A site built largely from loops sets a binder two chemical tasks: to satisfy exposed backbone amides and carbonyls that would otherwise bond to water, and to cover the nonpolar side chains between them. Here the site lies on a bacterial nucleotidyltransferase family protein, and the binder is a 126-residue nanobody. All structures and binding outcomes below come from calculation, and none has been measured.

Target sequence: MLNQQLILPHKKINSFCQKWNVVEFALFGSVLRSDFNQSSDVDVLVTFAPDSQTSLFDLAQMQIELQEIFSRPVDLVEKSSLKNPYRKSEIIESALIVFQSENQL

Starting nanobody: QVQLVESGGGLVQAGGSLRLSCAVSGRSLSDLDVGWFRQAPGKEREFVATIRVSDGSTLYADSVKGRFTISRDTAKNMVFLQMNSLKIEDTALYYCAVTEAHGGIITIDEDDYGYWGQGTQVTVSS

In silico complex, binder last:
Amino acid sequence: MLNQQLILPHKKINSFCQKWNVVEFALFGSVLRSDFNQSSDVDVLVTFAPDSQTSLFDLAQMQIELQEIFSRPVDLVEKSSLKNPYRKSEIIESALIVFQSENQL
Amino acid sequence: QVQLVESGGGLVQAGGSLRLSCAVSGRSLSDLDVGWFRQAPGKEREFVATIRVSDGSTLYADSVKGRFTISRDTAKNMVFLQMNSLKIEDTALYYCAVTEAHGGIITIDEDDYGYWGQGTQVTVSS
Repeated sequence: MLNQQLILPHKKINSFCQKWNVVEFALFGSVLRSDFNQSSDVDVLVTFAPDSQTSLFDLAQMQIELQEIFSRPVDLVEKSSLKNPYRKSEIIESALIVFQSENQL
Repeated sequence: QVQLVESGGGLVQAGGSLRLSCAVSGRSLSDLDVGWFRQAPGKEREFVATIRVSDGSTLYADSVKGRFTISRDTAKNMVFLQMNSLKIEDTALYYCAVTEAHGGIITIDEDDYGYWGQGTQVTVSS
């Protein structure tokens, strides 16, 4: 039987968040459910500081780095890009926060 | 209020065995991952083993694989650590701890475990 569980790579996630000025890093979607498997993407929700100037090219590079960190496809979502209030609420309420800077007091 | 109480520690000769128990009160185990950690004098606390209570899946630190076995008894709300072939370097204060089980994720980082027992001492003599 294949091991389907993901060991959280806290050190790599922390380094990633410091590099990209991410103030909150969360997981959501199937990675938090029992049906997560080898074919599943890892859904990641990031929040930047209010003054962040993160470009679309930065987001693309971040996704590449996360795919290396998790050794699988990653779907990277920026929290500020969520426009549908029902989808936004569902994601936020179900998400597991993995990194949060002290600025989130 | 969740409380964890470890028991079963003691003095044992190298090569011997001990069985540690972790009794959890205030909450059902069914949604939890239960881990064992240990701290030797002057050292950082380190991961030993964890079990997902719902399905019995386990993960062990390399230093204890093949010697230690973690198990659960959901009816008694208890988790156990069977320690065989004990070595002097296994001497430590052993803690049980719990965290929420998240289906696709298992954690070995003590910072993810929210509730801790006070620990039970294991001393292995030559």

Residues are numbered sequentially along each chain, not by an antibody scheme. Each round changes the parent, the best nanobody so far, and is judged against it.

At the start, CDR3 supplies most of the interface. The backbones of nanobody G103, G104 and I106 hydrogen-bond to the target's main chain, while I105 meets target L8, L27, V31 and L32. Nanobody H102 rests on target L96, and D109 and D112 contact target H10.

Round 1 changes G to S at position 104 and D to R at position 109, and predicted affinity is far lower. In the parent, G104 makes backbone hydrogen bonds with target L6, V31 and R33, and D109 lies against target H10. The variant cannot be placed reliably, so its contacts are unknown. Even a small side chain at 104 may crowd this close backbone approach.

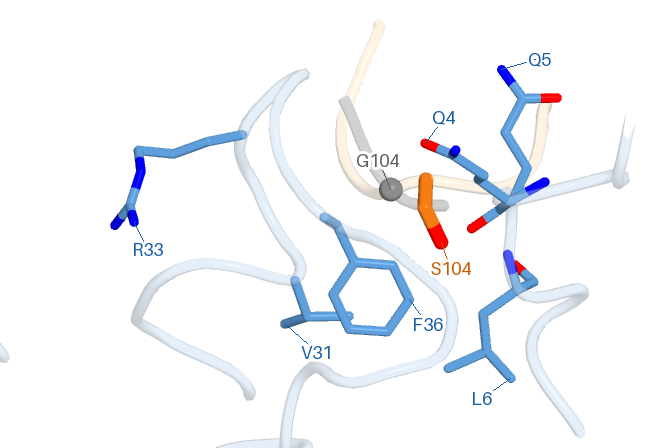
G to S at position 104, laid onto the parent's pose near target L6, V31 and R33, with the old side chain gray, the new one orange and target residues blue. Each close-up shows one of several predicted models, with close polar atoms joined by dashes; only those that persist from model to model count as bonds in the text.

Round 2, T to A at position 107 with D to Q at position 111, brings a large predicted gain. T107 only grazes target H10, and A107 has no lasting contact. D111 has none either, but Q111 reaches H10, plausibly helped by its longer, neutral side chain, though the two changes are not separated. The gain comes even as nanobody L59 leaves target I7, I105 leaves target V31 and I106 loses its backbone bond to target L8. This variant becomes the parent.

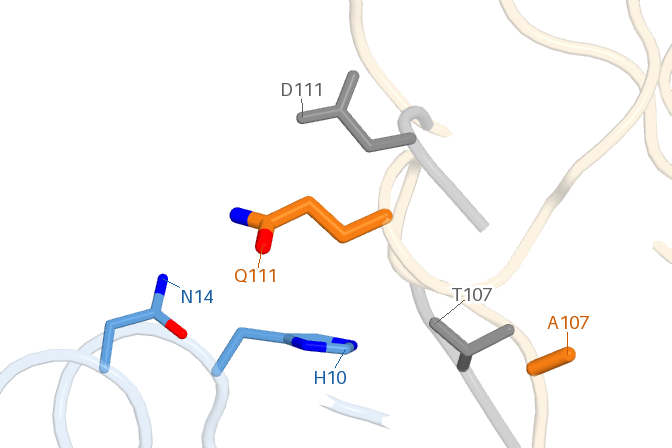
D to Q at position 111 and T to A at position 107, with target H10 and N14.

In round 3, H to I at position 102 and I to D at position 105 are strongly disfavored by the calculation. The parent's H102 rests on target L32 and L96, and its I105 on target L8. No dependable complex emerges. A carboxylate beside leucine would give up hydration with little in return, which may contribute.

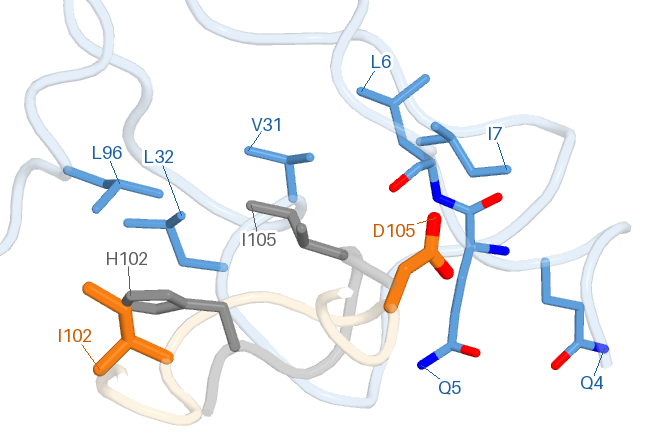
H to I at position 102 and I to D at position 105, overlaid on the parent's pose near target V31, L32 and L96.

Round 4 pairs H to L at position 102 with G to W at position 103 and is predicted to bind much worse. Its binding mode is uncertain. The parent's G103 hydrogen-bonds through its backbone to target Q5 and L32, and a bulky indole could disturb that geometry just as the neighboring histidine is removed.

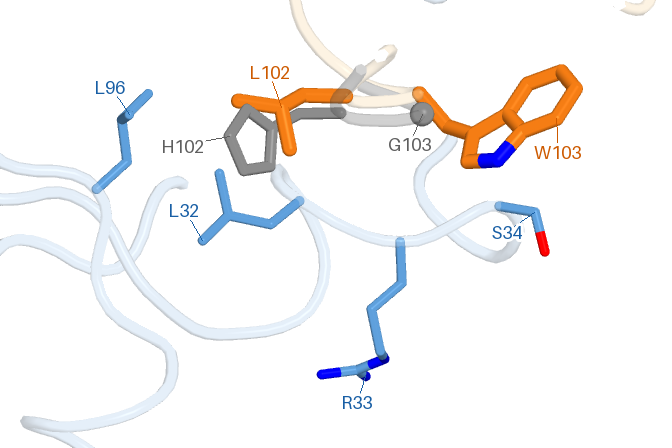
G to W at position 103 and H to L at position 102, with target L32, R33 and L96.

Round 5 changes L to Y at position 59 and I to L at position 106, and predicted affinity is higher. Neither residue at 59, in CDR2, holds a contact with the target. L106 keeps isoleucine's contacts with target Q5 and I7 and its backbone bond to L6, but no longer reaches target L2. The contacts do not explain the gain. Both changes enter the parent.

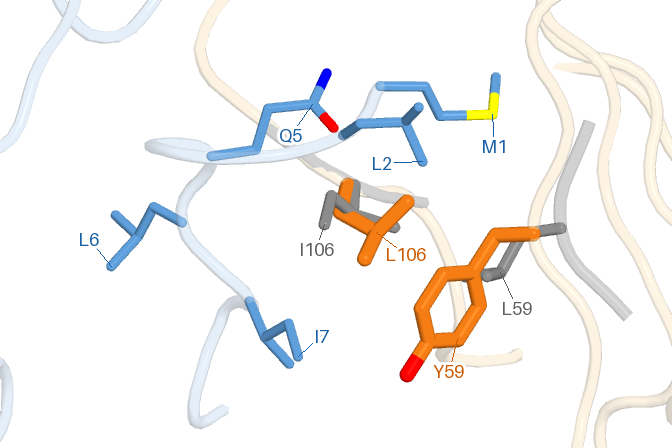
I to L at position 106 and L to Y at position 59, with target L2, Q5, L6 and I7.

Round 6, G to L at position 104 with L to I at position 106, gives a large predicted loss. L104 touches target F36 and retains the backbone bond to L6, but those to V31 and R33 disappear, as does the bond from nanobody G103 to target Q5. I106 lacks leucine's contact with target I7. Nanobody Y59 and D112 gain contacts with target I7 and H10, respectively, yet added packing apparently cannot replace the lost hydrogen bonds.

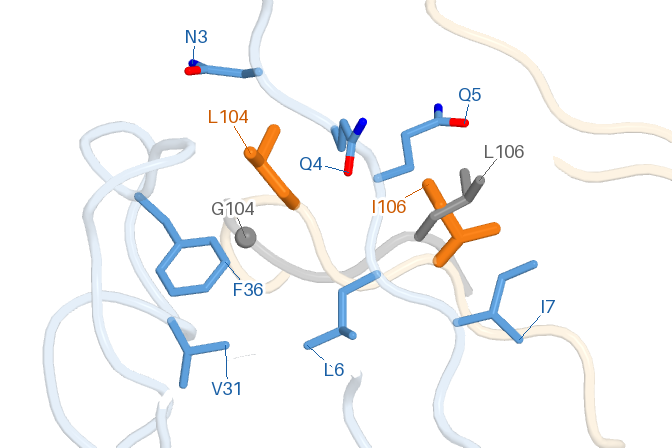
G to L at position 104 and L to I at position 106, with target L6, I7, V31 and F36.

In round 7, H to V at position 102 with L to V at position 106 is computed to be highly unfavorable. V102 keeps target L32 but loses L96, while V106 keeps target Q5 and the L6 bond but loses I7. Valine seems too short to span either pair. New contacts from nanobody S57, Y59 and Q111 to target L2, I7 and H10, respectively, do not compensate.

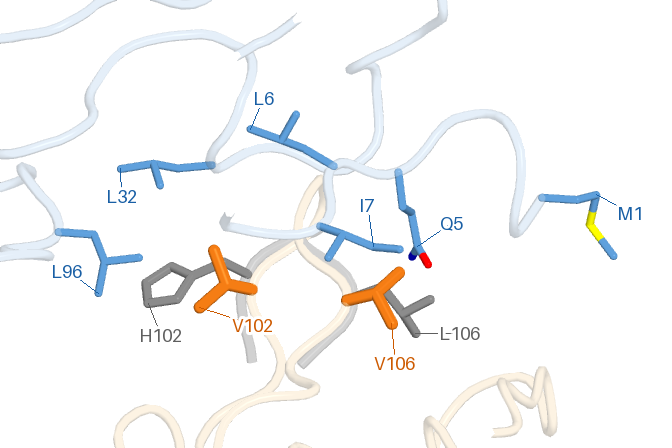
L to V at position 106 and H to V at position 102, with target Q5, I7, L32 and L96.

Round 8 introduces I to R at position 105 and I to L at position 108, and the variant is predicted to bind far worse. The two isoleucines cover target L8 and I7, respectively, whereas the variant has no well-defined placement. Arginine's charge seems the greater mismatch for this nonpolar surface, though leucine also alters the branching at 108.

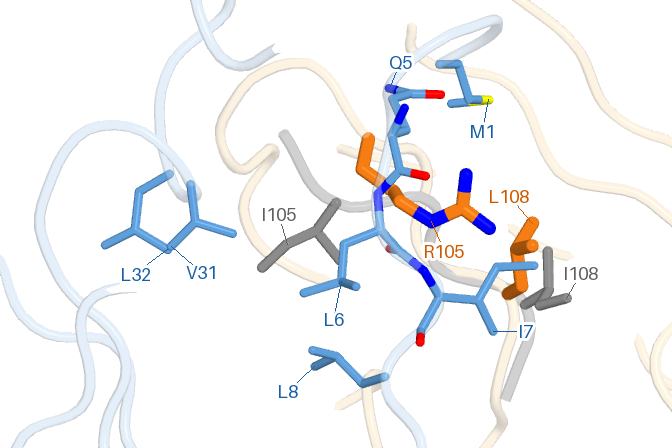
I to R at position 105 and I to L at position 108, overlaid on the parent's pose near target I7 and L8.

With H to M at position 102 and D to V at position 109, round 9 shows a steep predicted loss. The residues that meet target L32, L96 and H10 are replaced, and the modelled complex is unreliable. Flexible methionine may be a poor substitute for a flat ring.

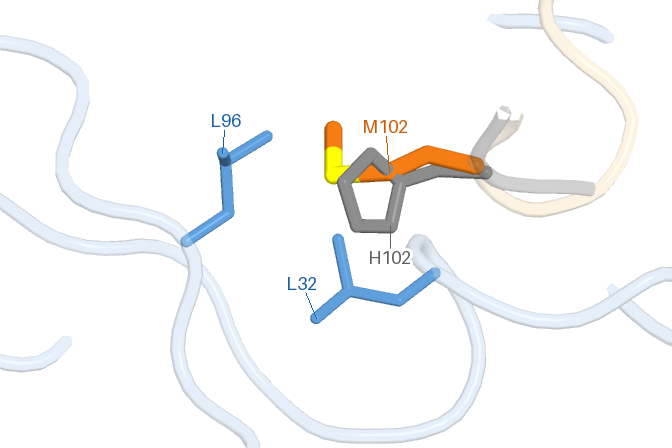
H to M at position 102, overlaid on the parent's pose beside target L32 and L96.

Round 10 combines H to F at position 102 with I to R at position 108, and predicted affinity is much lower. The calculation finds no convincing arrangement. Phenylalanine keeps a ring for target L32 and L96 but lacks histidine's polar nitrogens, while arginine brings charge to the position beside target I7. Either could be responsible.

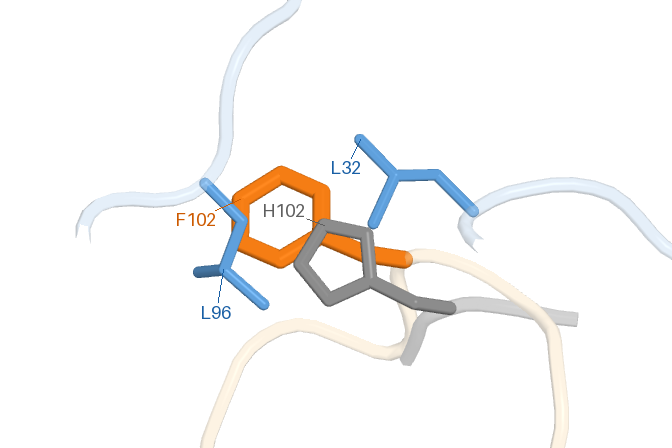
H to F at position 102, overlaid on the parent's pose beside target L32 and L96.

In round 11, S to V at position 57 and D to Q at position 109 are heavily disfavored by the calculation. The parent's S57 makes no persistent contact, and its D109 touches target H10. With the variant's placement in doubt, contacts offer no explanation.

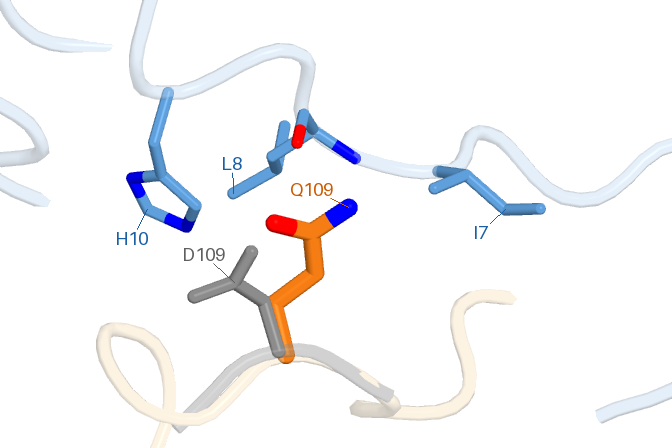
D to Q at position 109, overlaid on the parent's pose near target I7, L8 and H10.

Round 12 makes Y to F at position 59 and L to F at position 106, for a large predicted loss. No reliable binding mode results. Because Y59 stays clear of the target, suspicion falls on 106, where a rigid ring may fit target Q5 and I7 less well than leucine.

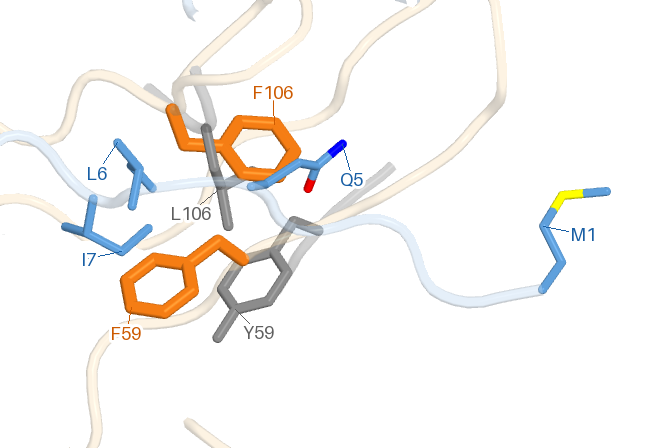
L to F at position 106 and Y to F at position 59, with target Q5, L6 and I7.

Round 13, I to F at position 51 with G to D at position 104, is computed to be very unfavorable. The complex is again poorly defined. I51 lies outside the interface, though enlarging it could affect the nanobody's fold. Aspartate adds bulk and charge where glycine bonds to the backbone of target L6, V31 and R33.

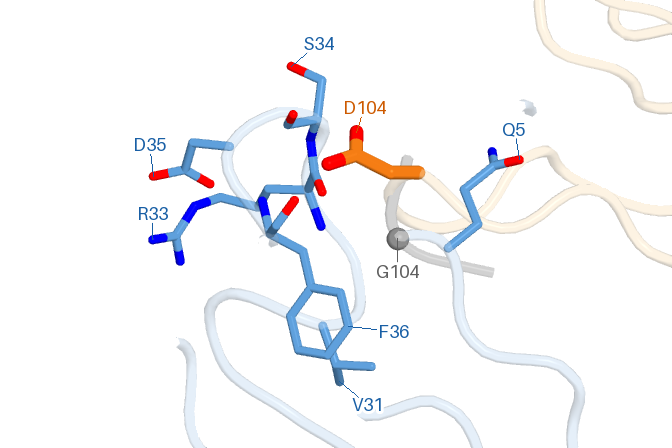
G to D at position 104, overlaid on the parent's pose near target V31, R33 and F36.

Round 14 changes S to K at position 57 and G to K at position 104, and is predicted to bind much worse. It too lacks a trustworthy placement, and S57 has no steady contact to lose. Polar, nonpolar, acidic and basic replacements of G104 all accompany predicted losses, suggesting a constraint of space or backbone shape.

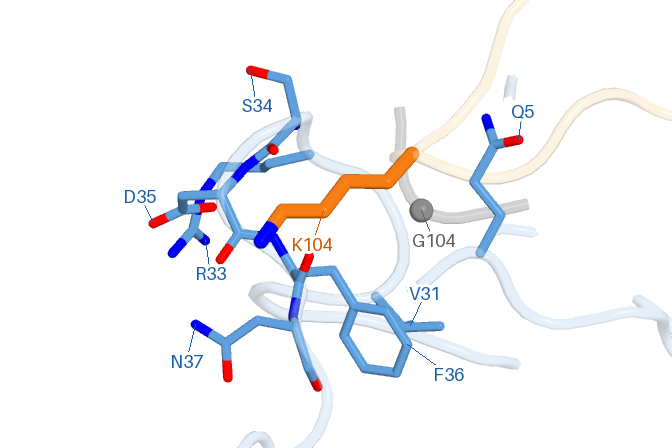
G to K at position 104, overlaid on the parent's pose near target V31, R33 and F36.

For round 15, Q to L at position 111 with D to S at position 112, predicted affinity is far lower. In the parent, Q111 lies against target H10 and D112 hydrogen-bonds to it. The variant is not positioned with confidence, perhaps because both polar partners of that histidine are replaced at once.

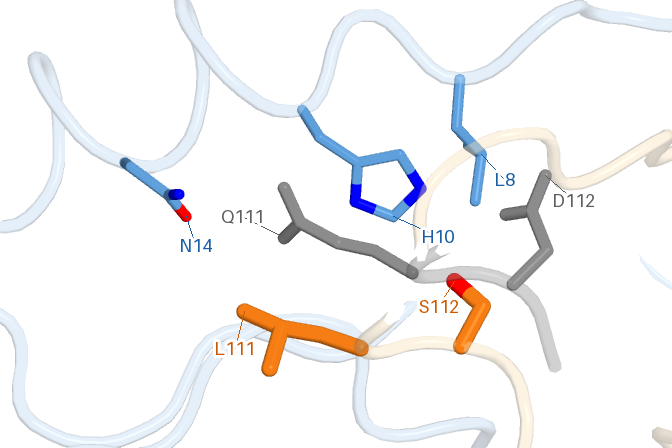
D to S at position 112 and Q to L at position 111, with target L8, H10 and N14.

Round 16 changes T to R at position 58 and D to S at position 109, leaving predicted affinity essentially unchanged. Neither residue at 58 engages the target. S109 only brushes target L8 and H10, where aspartate sits against H10, so a negative charge at 109 appears dispensable in this pairing. The parent is retained.

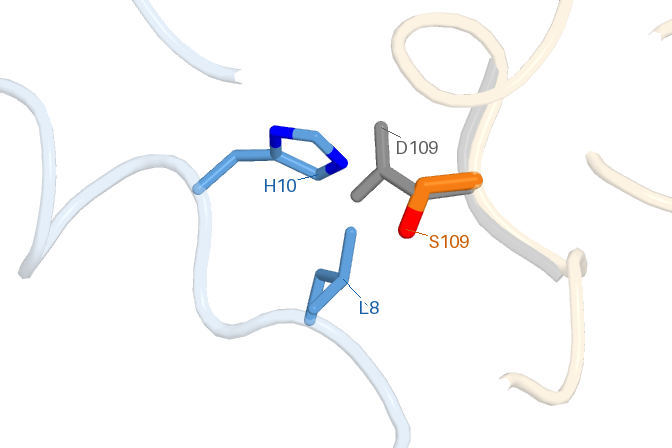
D to S at position 109, with target L8 and H10.

In round 17, L to Y at position 106 and D to E at position 112 produce a large predicted loss. Y106 keeps leucine's contacts and adds a hydrogen bond to target Q5. E112 keeps the bond to target H10 and also lies against it, and nanobody Y59 reaches target I7. These richer contacts do not account for the result.

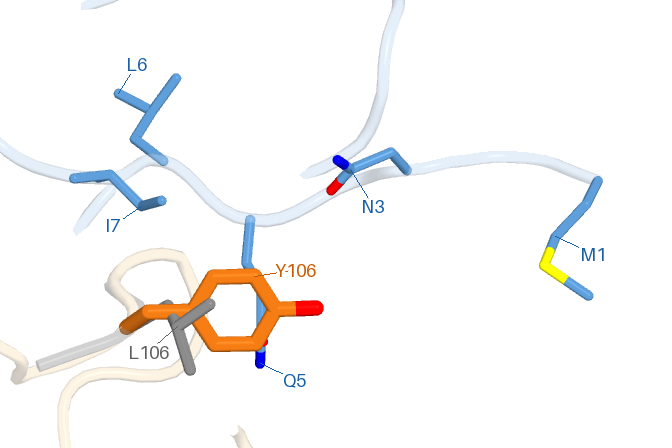
L to Y at position 106, with target Q5, L6 and I7.

Round 18, I to Y at position 105 with I to L at position 108, is strongly disfavored by the calculation. The residues covering target L8 and I7 are both replaced, and no credible complex is obtained. Tyrosine may be too large or polar at 105, but the leucine, shared with round 8, could also be at fault.

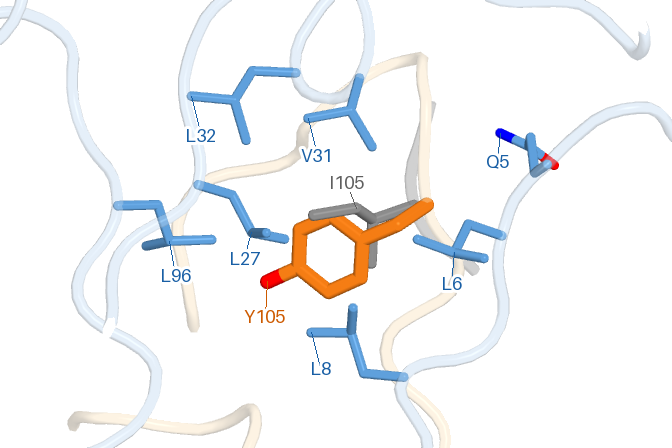
I to Y at position 105, overlaid on the parent's pose near target L8, L27, V31 and L32.

Round 19 changes R to L at position 52 and Q to N at position 111, and is predicted to bind far worse. Both residues at 52 skim target Q5, and N111 still meets target H10, but the nanobody shifts on the target. The shorter amide might contribute to that movement, although the contacts do not settle the cause.

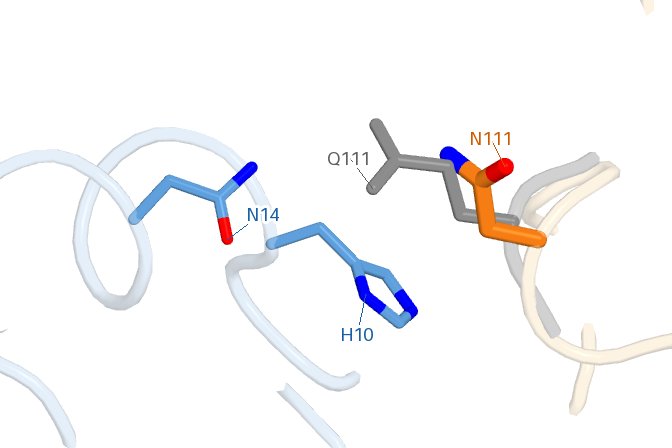
Q to N at position 111, with target H10 and N14.

The best design is that of round 5, carrying Y59, L106, A107 and Q111. Its interface is modelled with confidence, and its predicted affinity is far higher than that of the starting nanobody.

Final nanobody: QVQLVESGGGLVQAGGSLRLSCAVSGRSLSDLDVGWFRQAPGKEREFVATIRVSDGSTYYADSVKGRFTISRDTAKNMVFLQMNSLKIEDTALYYCAVTEAHGGILAIDEQDYGYWGQGTQVTVSS

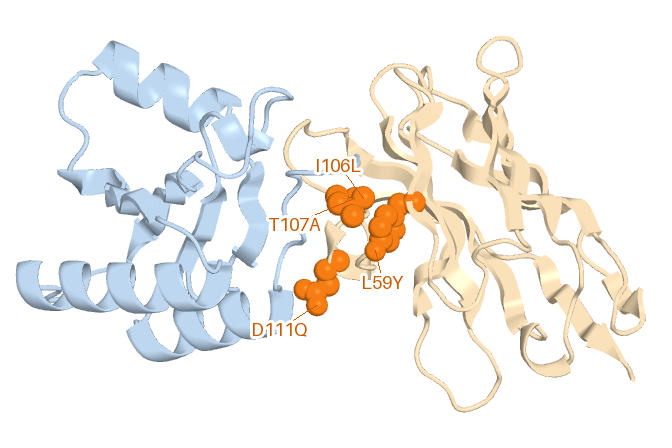
The final complex, with the target pale blue, the nanobody pale orange and side chains that differ from the start as orange spheres.

For this target, the predictions favor a CDR3 that bonds backbone to backbone, with glycine at 103 and 104 meeting target L6, V31, R33 and L32. Around that core they favor histidine at 102 against target L32 and L96, and medium-sized aliphatic residues: I105 for target L8, L106 for target Q5 and I7, and I108 for target I7. Target H10 is best served by polar partners, Q111 and D112, with aspartate or serine at 109. The predictions disfavor side chains at the two glycines, nonpolar replacements of H102, charge at 105 or 108, and aromatic rings at 105 or 106. Because every change is made as part of a pair, these preferences are inferences, firmest at 102 and 104, where several different replacements agree.